Q: Which surface does this binder cover? The target is a PAS domain-containing protein from Pseudomonadota: MGEETFHPDTRALLAYGRALAGAPGATPKKGGADQVLERLFVIERTKEGRMPIRTFGQDLVKVFGRDLREHDFARFFLAPDLALMNALIDASAAAGEPAIARVTAETVCGRKLGAEILLTPLKIDATLGNRYLGLFQALGGEHFLGGRNVQFLRLGSLHPPAAKTPKAMRLVVVND
The binder is a 75-residue minibinder, and its starting sequence is this: VKELAERILDEAARLGKKYLSPKAQRFFLDFIQDFREDLPDSLEAVRQMAQELRNLFPILAFFFPSEEVRRRRRQ

The two are predicted to dock like this:
């Protein structure tokens, strides 16, 4: 799976995070500066298995339809998908590099939007830390349904860190 | 311990105001405010907070620098 299939803003943050981990690569080009900022968020992973959203840009309010503070990011995923997302996040934390999930975001009325979610750990080498910087990047249809609430995120594919990814973690093939 | 945490948060806020664009400052200050509302109360928790700040700040500064930093990069 080539990185050229991700949205340019996703690729920029991916390249930066890989460069910080010491992976060889070009310096990422700046995307649409402040607009990328509006799609950023921070989650915490608590010991109780919740993922409260601690900080978020305003474009996430447009997608999810409300102030997201303290809302549980994990509740957007059904249990099988949540287990895979936790494995992806664990792989990202272990490598100190970003990971990406492609998802389908679904509204209460059944409308669907494809998206990429990048997550990168804010703690390195910590056994207890669990805050992650995230990017929510819609794939086309940036005017997602006029403020309708996204209710579910359905996992399409997982893209763990390439440098340290066991082959078992690459079982999901991206054919979207 | 809480006093140490507040000093770290104050210094992080100062750096954000100096090096980040106005919108990135707001994002970073909101991140900081989450800690101010529930200050770490152990040295290990302070260390973890400091590490998260050290990792988040450079990302924001790289992608969303202040106009002052942008001008210096052109020289």

A: It covers a patch with an oily centre and a charged rim. Target residues L37, L40, F41, V42, F56, L122 and L133 supply most of the grease. Around them sit target Y16, the acids D34 and E38, and the bases K29, K30, R54, K123 and R131. The binder lays helices 2 and 3 across this patch, with F27 and F31 on helix 2 and L56, I59, F62 and F63 on helix 3. All structures and binding outcomes discussed here are computed, not measured.

Q: Start with Q48->T on helix 3, beside target K123. Does the binder hold onto the target any differently?

A: Yes, it is predicted to hold on better, and T48 joins the baseline. Q48 only packs against K123; T48 packs there and also hydrogen-bonds to it. Nearby, binder E52 gains a hydrogen bond to the backbone of target R131 but no longer packs on K123. A compact polar side chain probably suits this spot beside a lysine.

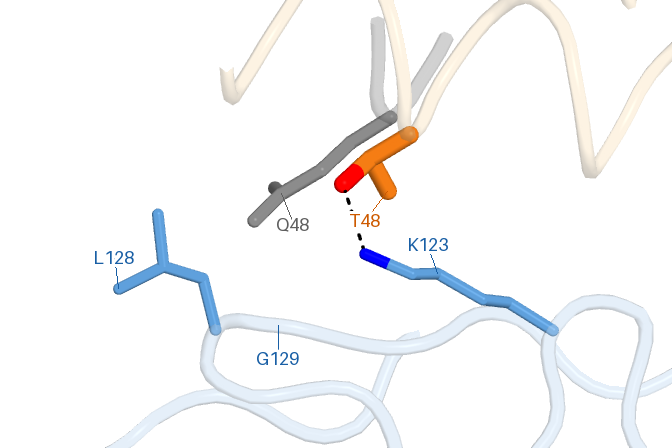
Q48->T beside target K123, L128 and G129, with the old side chain in gray, the new one in orange and the target in blue. In every panel, a dashed line is a polar contact in that particular model; some don't hold up in repeat predictions, and the text doesn't count them.

Q: Next, A24->V/D34->Q/F62->E. Is this design a tighter or a looser binder than the baseline?

A: Much looser, by prediction, so the baseline stays. V24 still packs on target L37. Q34 hydrogen-bonds to target R131 but loses D34's salt bridges to R54 and R131. E62 keeps Y16 but loses F62's packing on K29 and K30. Lost charge pairing and lost aromatic surface may both contribute; the edits can't be separated.

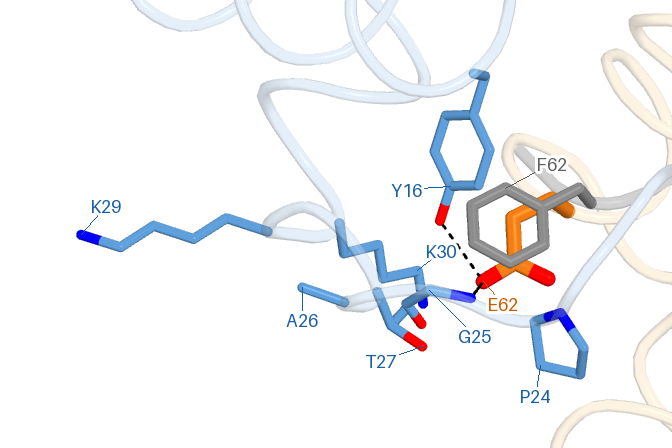
F62->E near target Y16, K29 and K30.

Q: What about R26->F/F27->L/F62->E? Is it neutral as far as binding goes?

A: No, it is predicted to be strongly detrimental, and it is dropped. In the baseline, R26 makes only slight contact with target E38 and Q58, while F27 fills a pocket lined by L37, L40, F41, V42, T55, F56 and L133. The prediction settles on no reliable bound arrangement for the variant, so its new contacts can't be read. Leucine's smaller bulk at 27 is one plausible weakness among three edits.

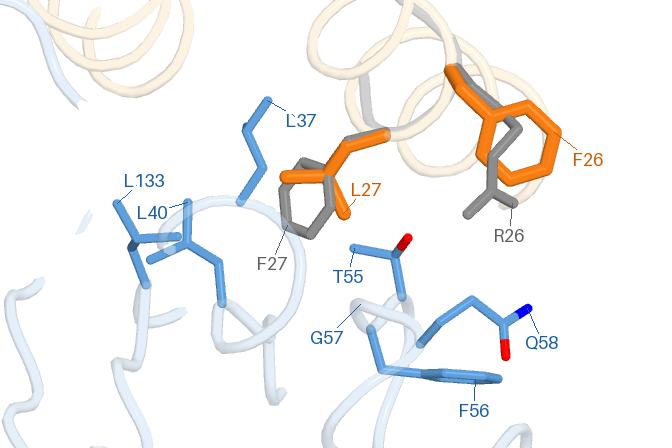
R26->F and F27->L near target L37, L40, T55, F56 and L133.

Q: Now E44->K, on helix 3. Which binds more strongly, this design or the baseline?

A: Neither; they look equivalent in the predictions, and the baseline is kept. Neither E44 nor K44 has a steady contact with the target, which probably explains why even a reversal of charge matters so little.

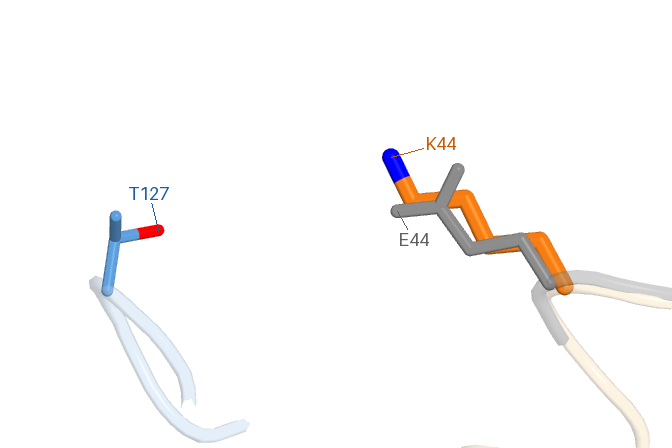
E44->K, with target T127 the only target residue drawn.

Q: Try F31->V/L56->I/F62->W. Does the grip change?

A: Yes, it is predicted to loosen badly, and the baseline stands. F31 touches target V42, L122 and R131; V31 reaches only T55. I56 keeps L56's contacts with L122 and L133, and W62 keeps those of F62 while adding a hydrogen bond to the backbone of K29. Binder F27 also loses its packing on L37. The smaller side chain at 31 is a reasonable suspect, though not an isolated one.

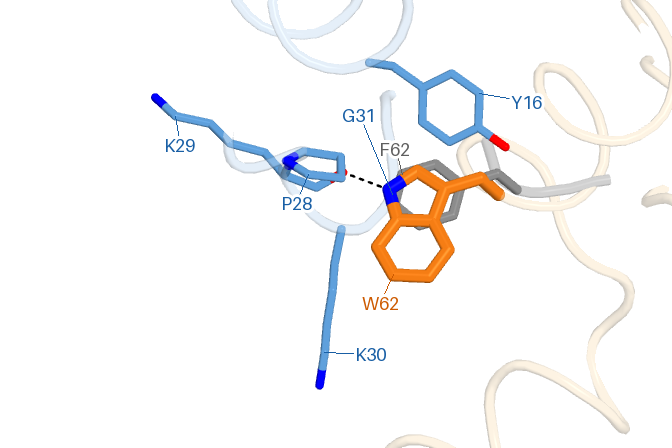
F62->W near target Y16, P28, K29, K30 and G31.

Q: D34->A, alone on helix 2: tighter or looser than the baseline?

A: Looser, by prediction, so D34 stays. The acid packs on target R54 and forms salt bridges with R54 and R131. A34 has no steady contact with the target. With nothing else changed, the likely reason is the loss of a negative charge facing two arginines.

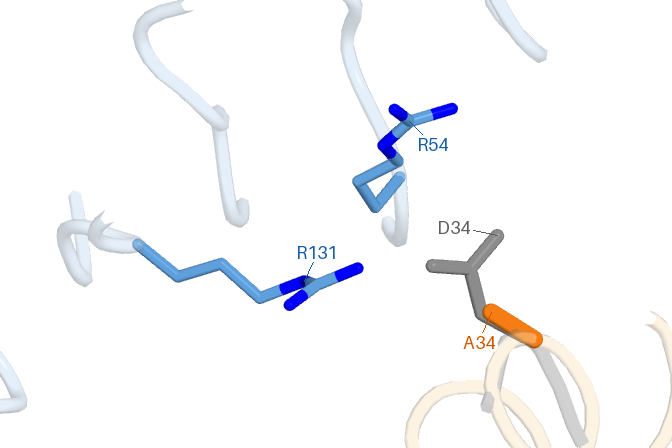
D34->A facing target R54 and R131.

Q: And F27->L/F31->R/Q51->E, is that a neutral change?

A: No, it is predicted to be far worse, and it isn't carried forward. F27 and F31 both sit on oily target residues, and Q51 packs on K123. The variant has no dependable predicted pose, so nothing can be said about its contacts. R31 would place a positive charge near target R131, a likely penalty, but the other edits may matter as well.

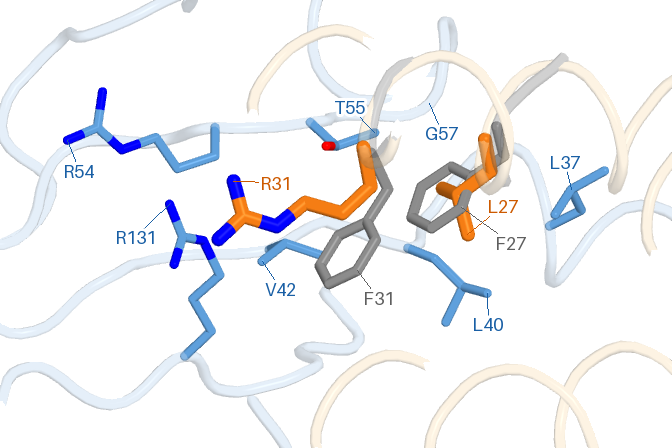
F27->L and F31->R, laid onto the earlier design's pose, near target L37, L40, V42, R54 and R131.

Q: How does F31->V/D34->P/F35->Y rank against the baseline?

A: The baseline is predicted to bind far more strongly and is retained. V31 makes only light contact with target V42, T55 and R131. P34 loses the salt bridges to R54 and R131, while Y35 still packs on R131 as F35 does. Proline also tends to disrupt helices, so position 34 may suffer twice, but the trio doesn't show how the damage is shared.

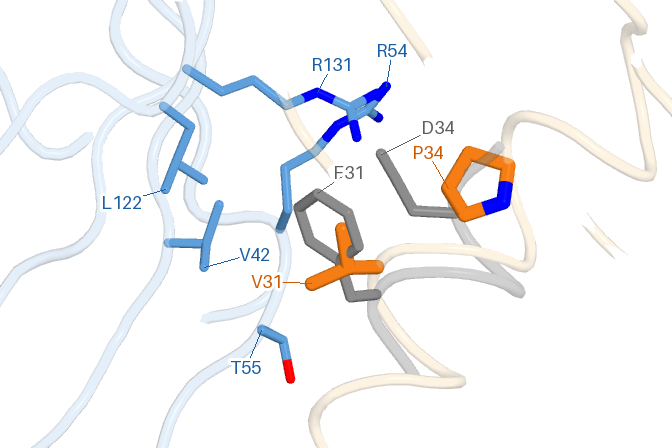
F31->V and D34->P near target V42, R54, T55, L122 and R131.

Q: Take F31->M/E44->Y/F64->V. Does this design hold on any differently?

A: Not really; the predicted affinity is about the same, and the baseline doesn't move. M31 keeps V42 but gives up L122 and R131. Y44 grazes K123 and T127. V64 loses F64's packing on target V36, L37 and L40. Small gains, such as I59 reaching L20 and F63 reaching V36, may offset those losses. Methionine's length may also make it a gentler substitute for F31 than valine.

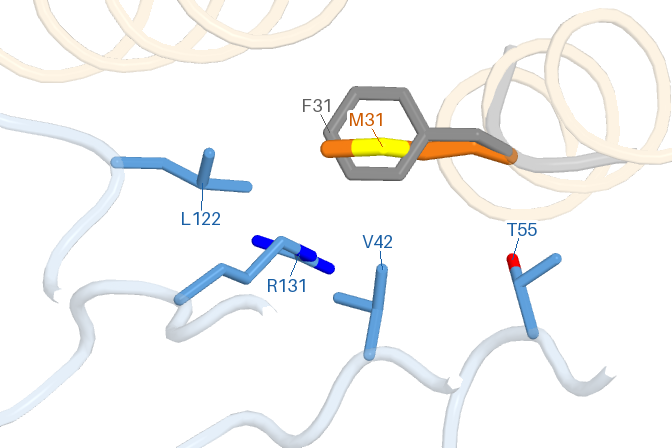
F31->M near target V42, T55, L122 and R131.

Q: Now K2->E/K23->R/I59->T. Tighter or looser?

A: Tighter, by prediction, and all three edits enter the baseline. Position 2 has no steady target contact before or after. K23 has a salt bridge with target E38; R23 instead packs on D34. I59 packs on Y16 and L133, while T59 keeps Y16, gives up L133 and gains a hydrogen bond from its own backbone to Y16. That bond may help, but the trio doesn't reveal which edit earns the gain.

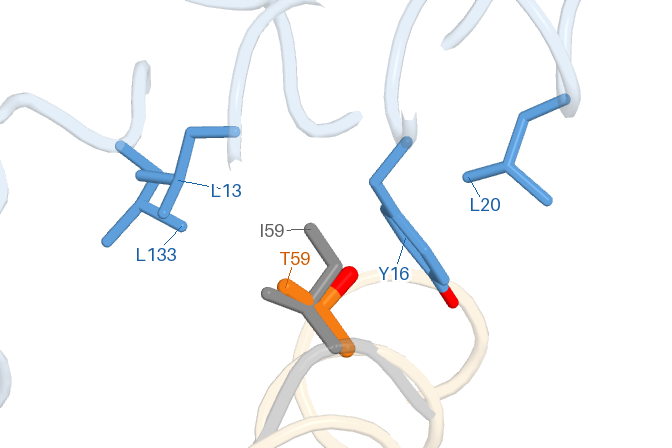
I59->T near target L13, Y16, L20 and L133.

Q: From that new baseline, is F31->Y/L56->R/L60->D neutral for binding?

A: No, it is predicted to be strongly detrimental, and the baseline holds. L56 packs on target L122 and L133, and L60 lightly touches L37 and L40. No trustworthy pose emerges for the variant. Charged side chains at 56 and 60 would sit poorly beside leucines, a likely cause, though Y31 can't be cleared.

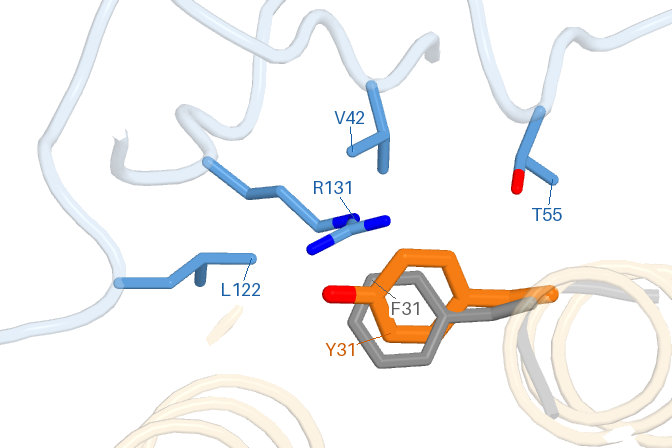
F31->Y, laid onto the earlier design's pose, near target V42, T55, L122 and R131.

Q: What about T48->Q/F62->D/R73->H? Which is stronger, this or the baseline?

A: The baseline, by a wide predicted margin, so it remains. Q48 keeps both the packing and the hydrogen bond to K123, so those contacts don't explain the drop. D62 hydrogen-bonds to Y16 but loses packing on P28 and K29, along with the backbone hydrogen bond to G31. H73 hydrogen-bonds to K30. Losing the ring at 62 is the more visible change, but blame can't be assigned.

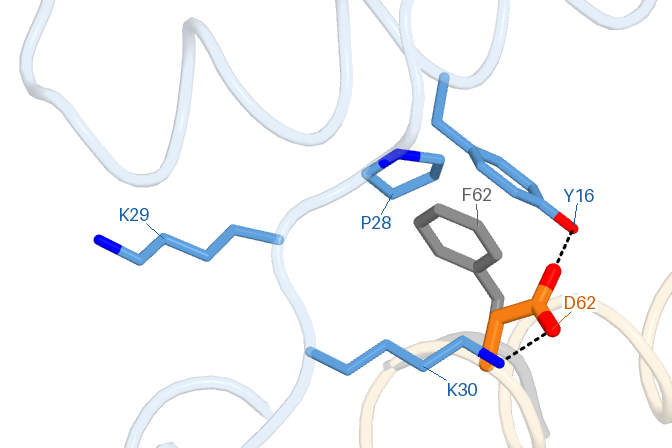
F62->D near target Y16, P28, K29 and K30.

Q: And F27->M/T48->E/F62->M?

A: This design is predicted to lose hold severely, and it is set aside. No bound arrangement can be trusted, so the new contacts are unknown. E48 would bring a negative charge close to target K123, yet that apparent attraction doesn't rescue the trio. Replacing two aromatic rings with flexible methionines is a plausible cause.

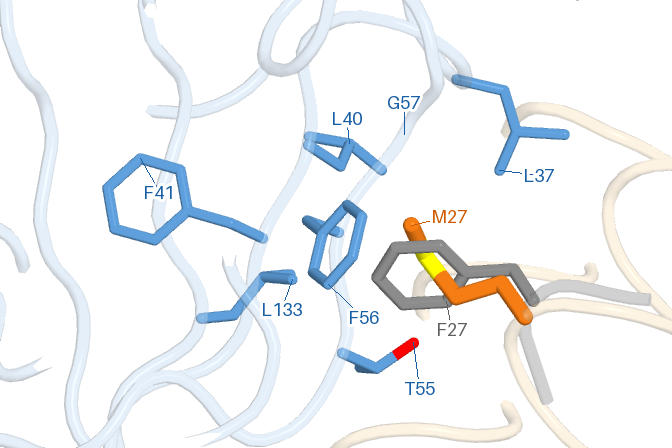
F27->M near target L37, L40, F41, T55, F56 and L133.

Q: E6->R, on helix 1: tighter or looser?

A: Neither; predicted affinity matches the baseline, which is unchanged. Position 6 has no steady target contact with either residue. R23 picks up a salt bridge with target E38, but without a visible benefit. Distance from the target probably makes this site tolerant.

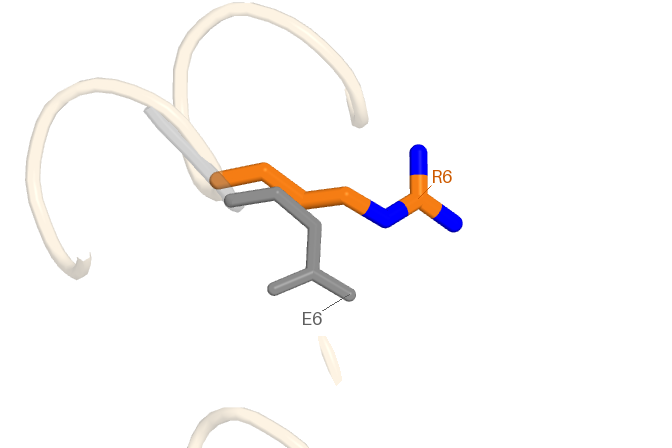
E6->R, with no target residue close enough to be drawn.

Q: E52->V, alone on helix 3. Is it neutral?

A: No, it is predicted to be far worse, and E52 is kept. The glutamate packs on target L122 and R131, forms a salt bridge with R131 and hydrogen-bonds to its backbone. V52 keeps only L122. F27 also loses L133, and F31 loses L122. Valine can't replace the charge or the hydrogen bond, which likely accounts for much of the loss.

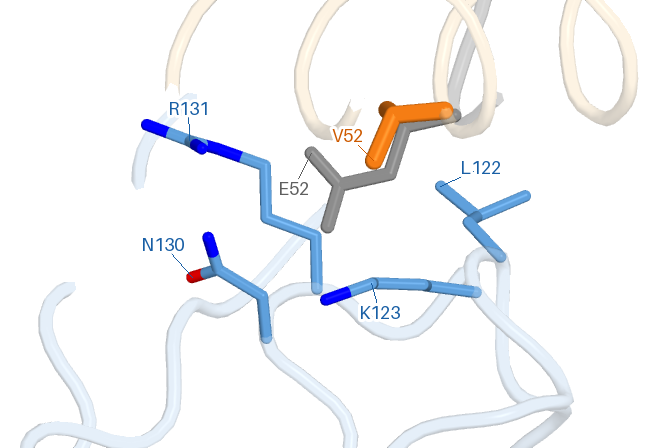
E52->V near target L122, K123, N130 and R131.

Q: How does T48->R/F63->L/R73->K rank?

A: Far below the baseline in the predictions, so nothing changes. R48 loses steady contact with K123, perhaps because like charges repel. L63 keeps its backbone hydrogen bond with G32 but loses F63's packing on A12, L13 and Y16. K73 only grazes K30. The three effects remain entangled.

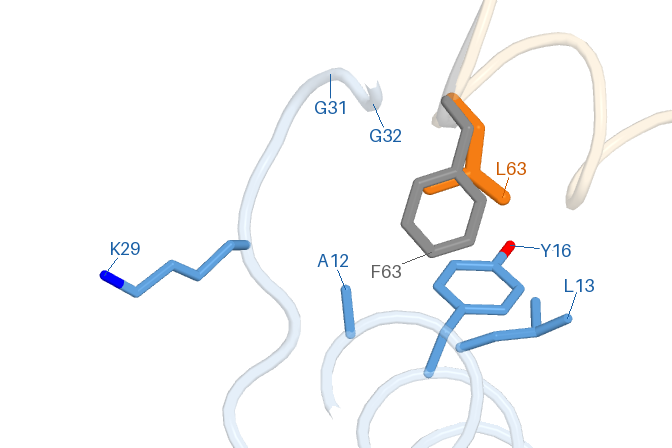
F63->L near target A12, L13, Y16, G31 and G32.

Q: Consider F27->A by itself. Does the binder hold on any differently?

A: Yes, it is predicted to hold far less well, and F27 stays. No reliable pose is found, so the replacement's contacts are unknown. Because this edit stands alone, the loss does trace to position 27: alanine is probably far too small to fill the space that phenylalanine occupies among L37, L40, F41, V42, T55, F56 and L133.

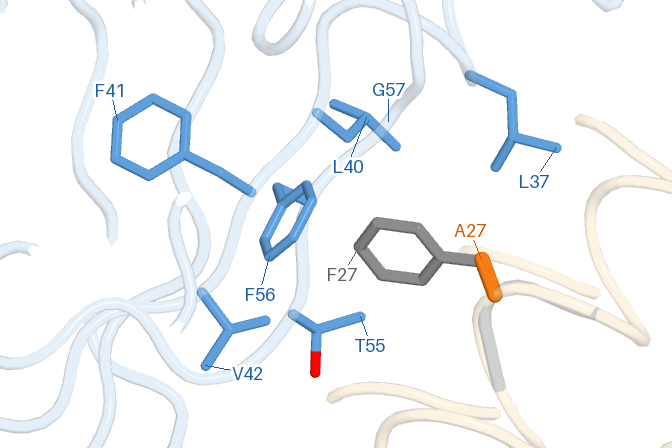
F27->A, laid onto the earlier design's pose, near target L37, L40, F41, V42, T55 and F56.

Q: Which design ends up best?

A: The one carrying Q48->T/K2->E/K23->R/I59->T, predicted to bind far more strongly than the start. Its sequence is: VEELAERILDEAARLGKKYLSPRAQRFFLDFIQDFREDLPDSLEAVRTMAQELRNLFPTLAFFFPSEEVRRRRRQ

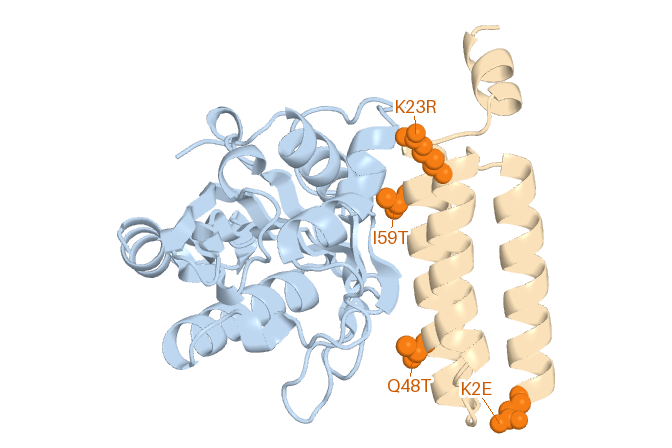
The whole final complex, target in pale blue and binder in pale orange, with side chains that differ from the start as orange spheres.

Q: So what does this target want from a binder?

A: The predictions favor a large aromatic at 27, buried in the target's oily pocket; alanine alone is predicted to be costly there, and leucine and methionine appear only in failing combinations. They favor acids at 34 and 52 to pair with target R54 and R131, since D34->A and E52->V are each predicted to hurt alone.

Position 31 seems to want bulky grease, with methionine tolerated in one combination, while valine, arginine and tyrosine appear only in failing ones. Keeping F62, F63 and L56 is prudent, but no edit there was tested alone. At 48, threonine is predicted to beat glutamine in the one isolated comparison. Threonine at 59 is compatible with predicted gains in affinity, though its own share is unknown.

Positions 6 and 44 look free to vary, and F64->V is tolerated in company. What the predictions advise against is shrinking F27, removing the acids that face the arginines, and, more tentatively, putting charges against the target's leucines.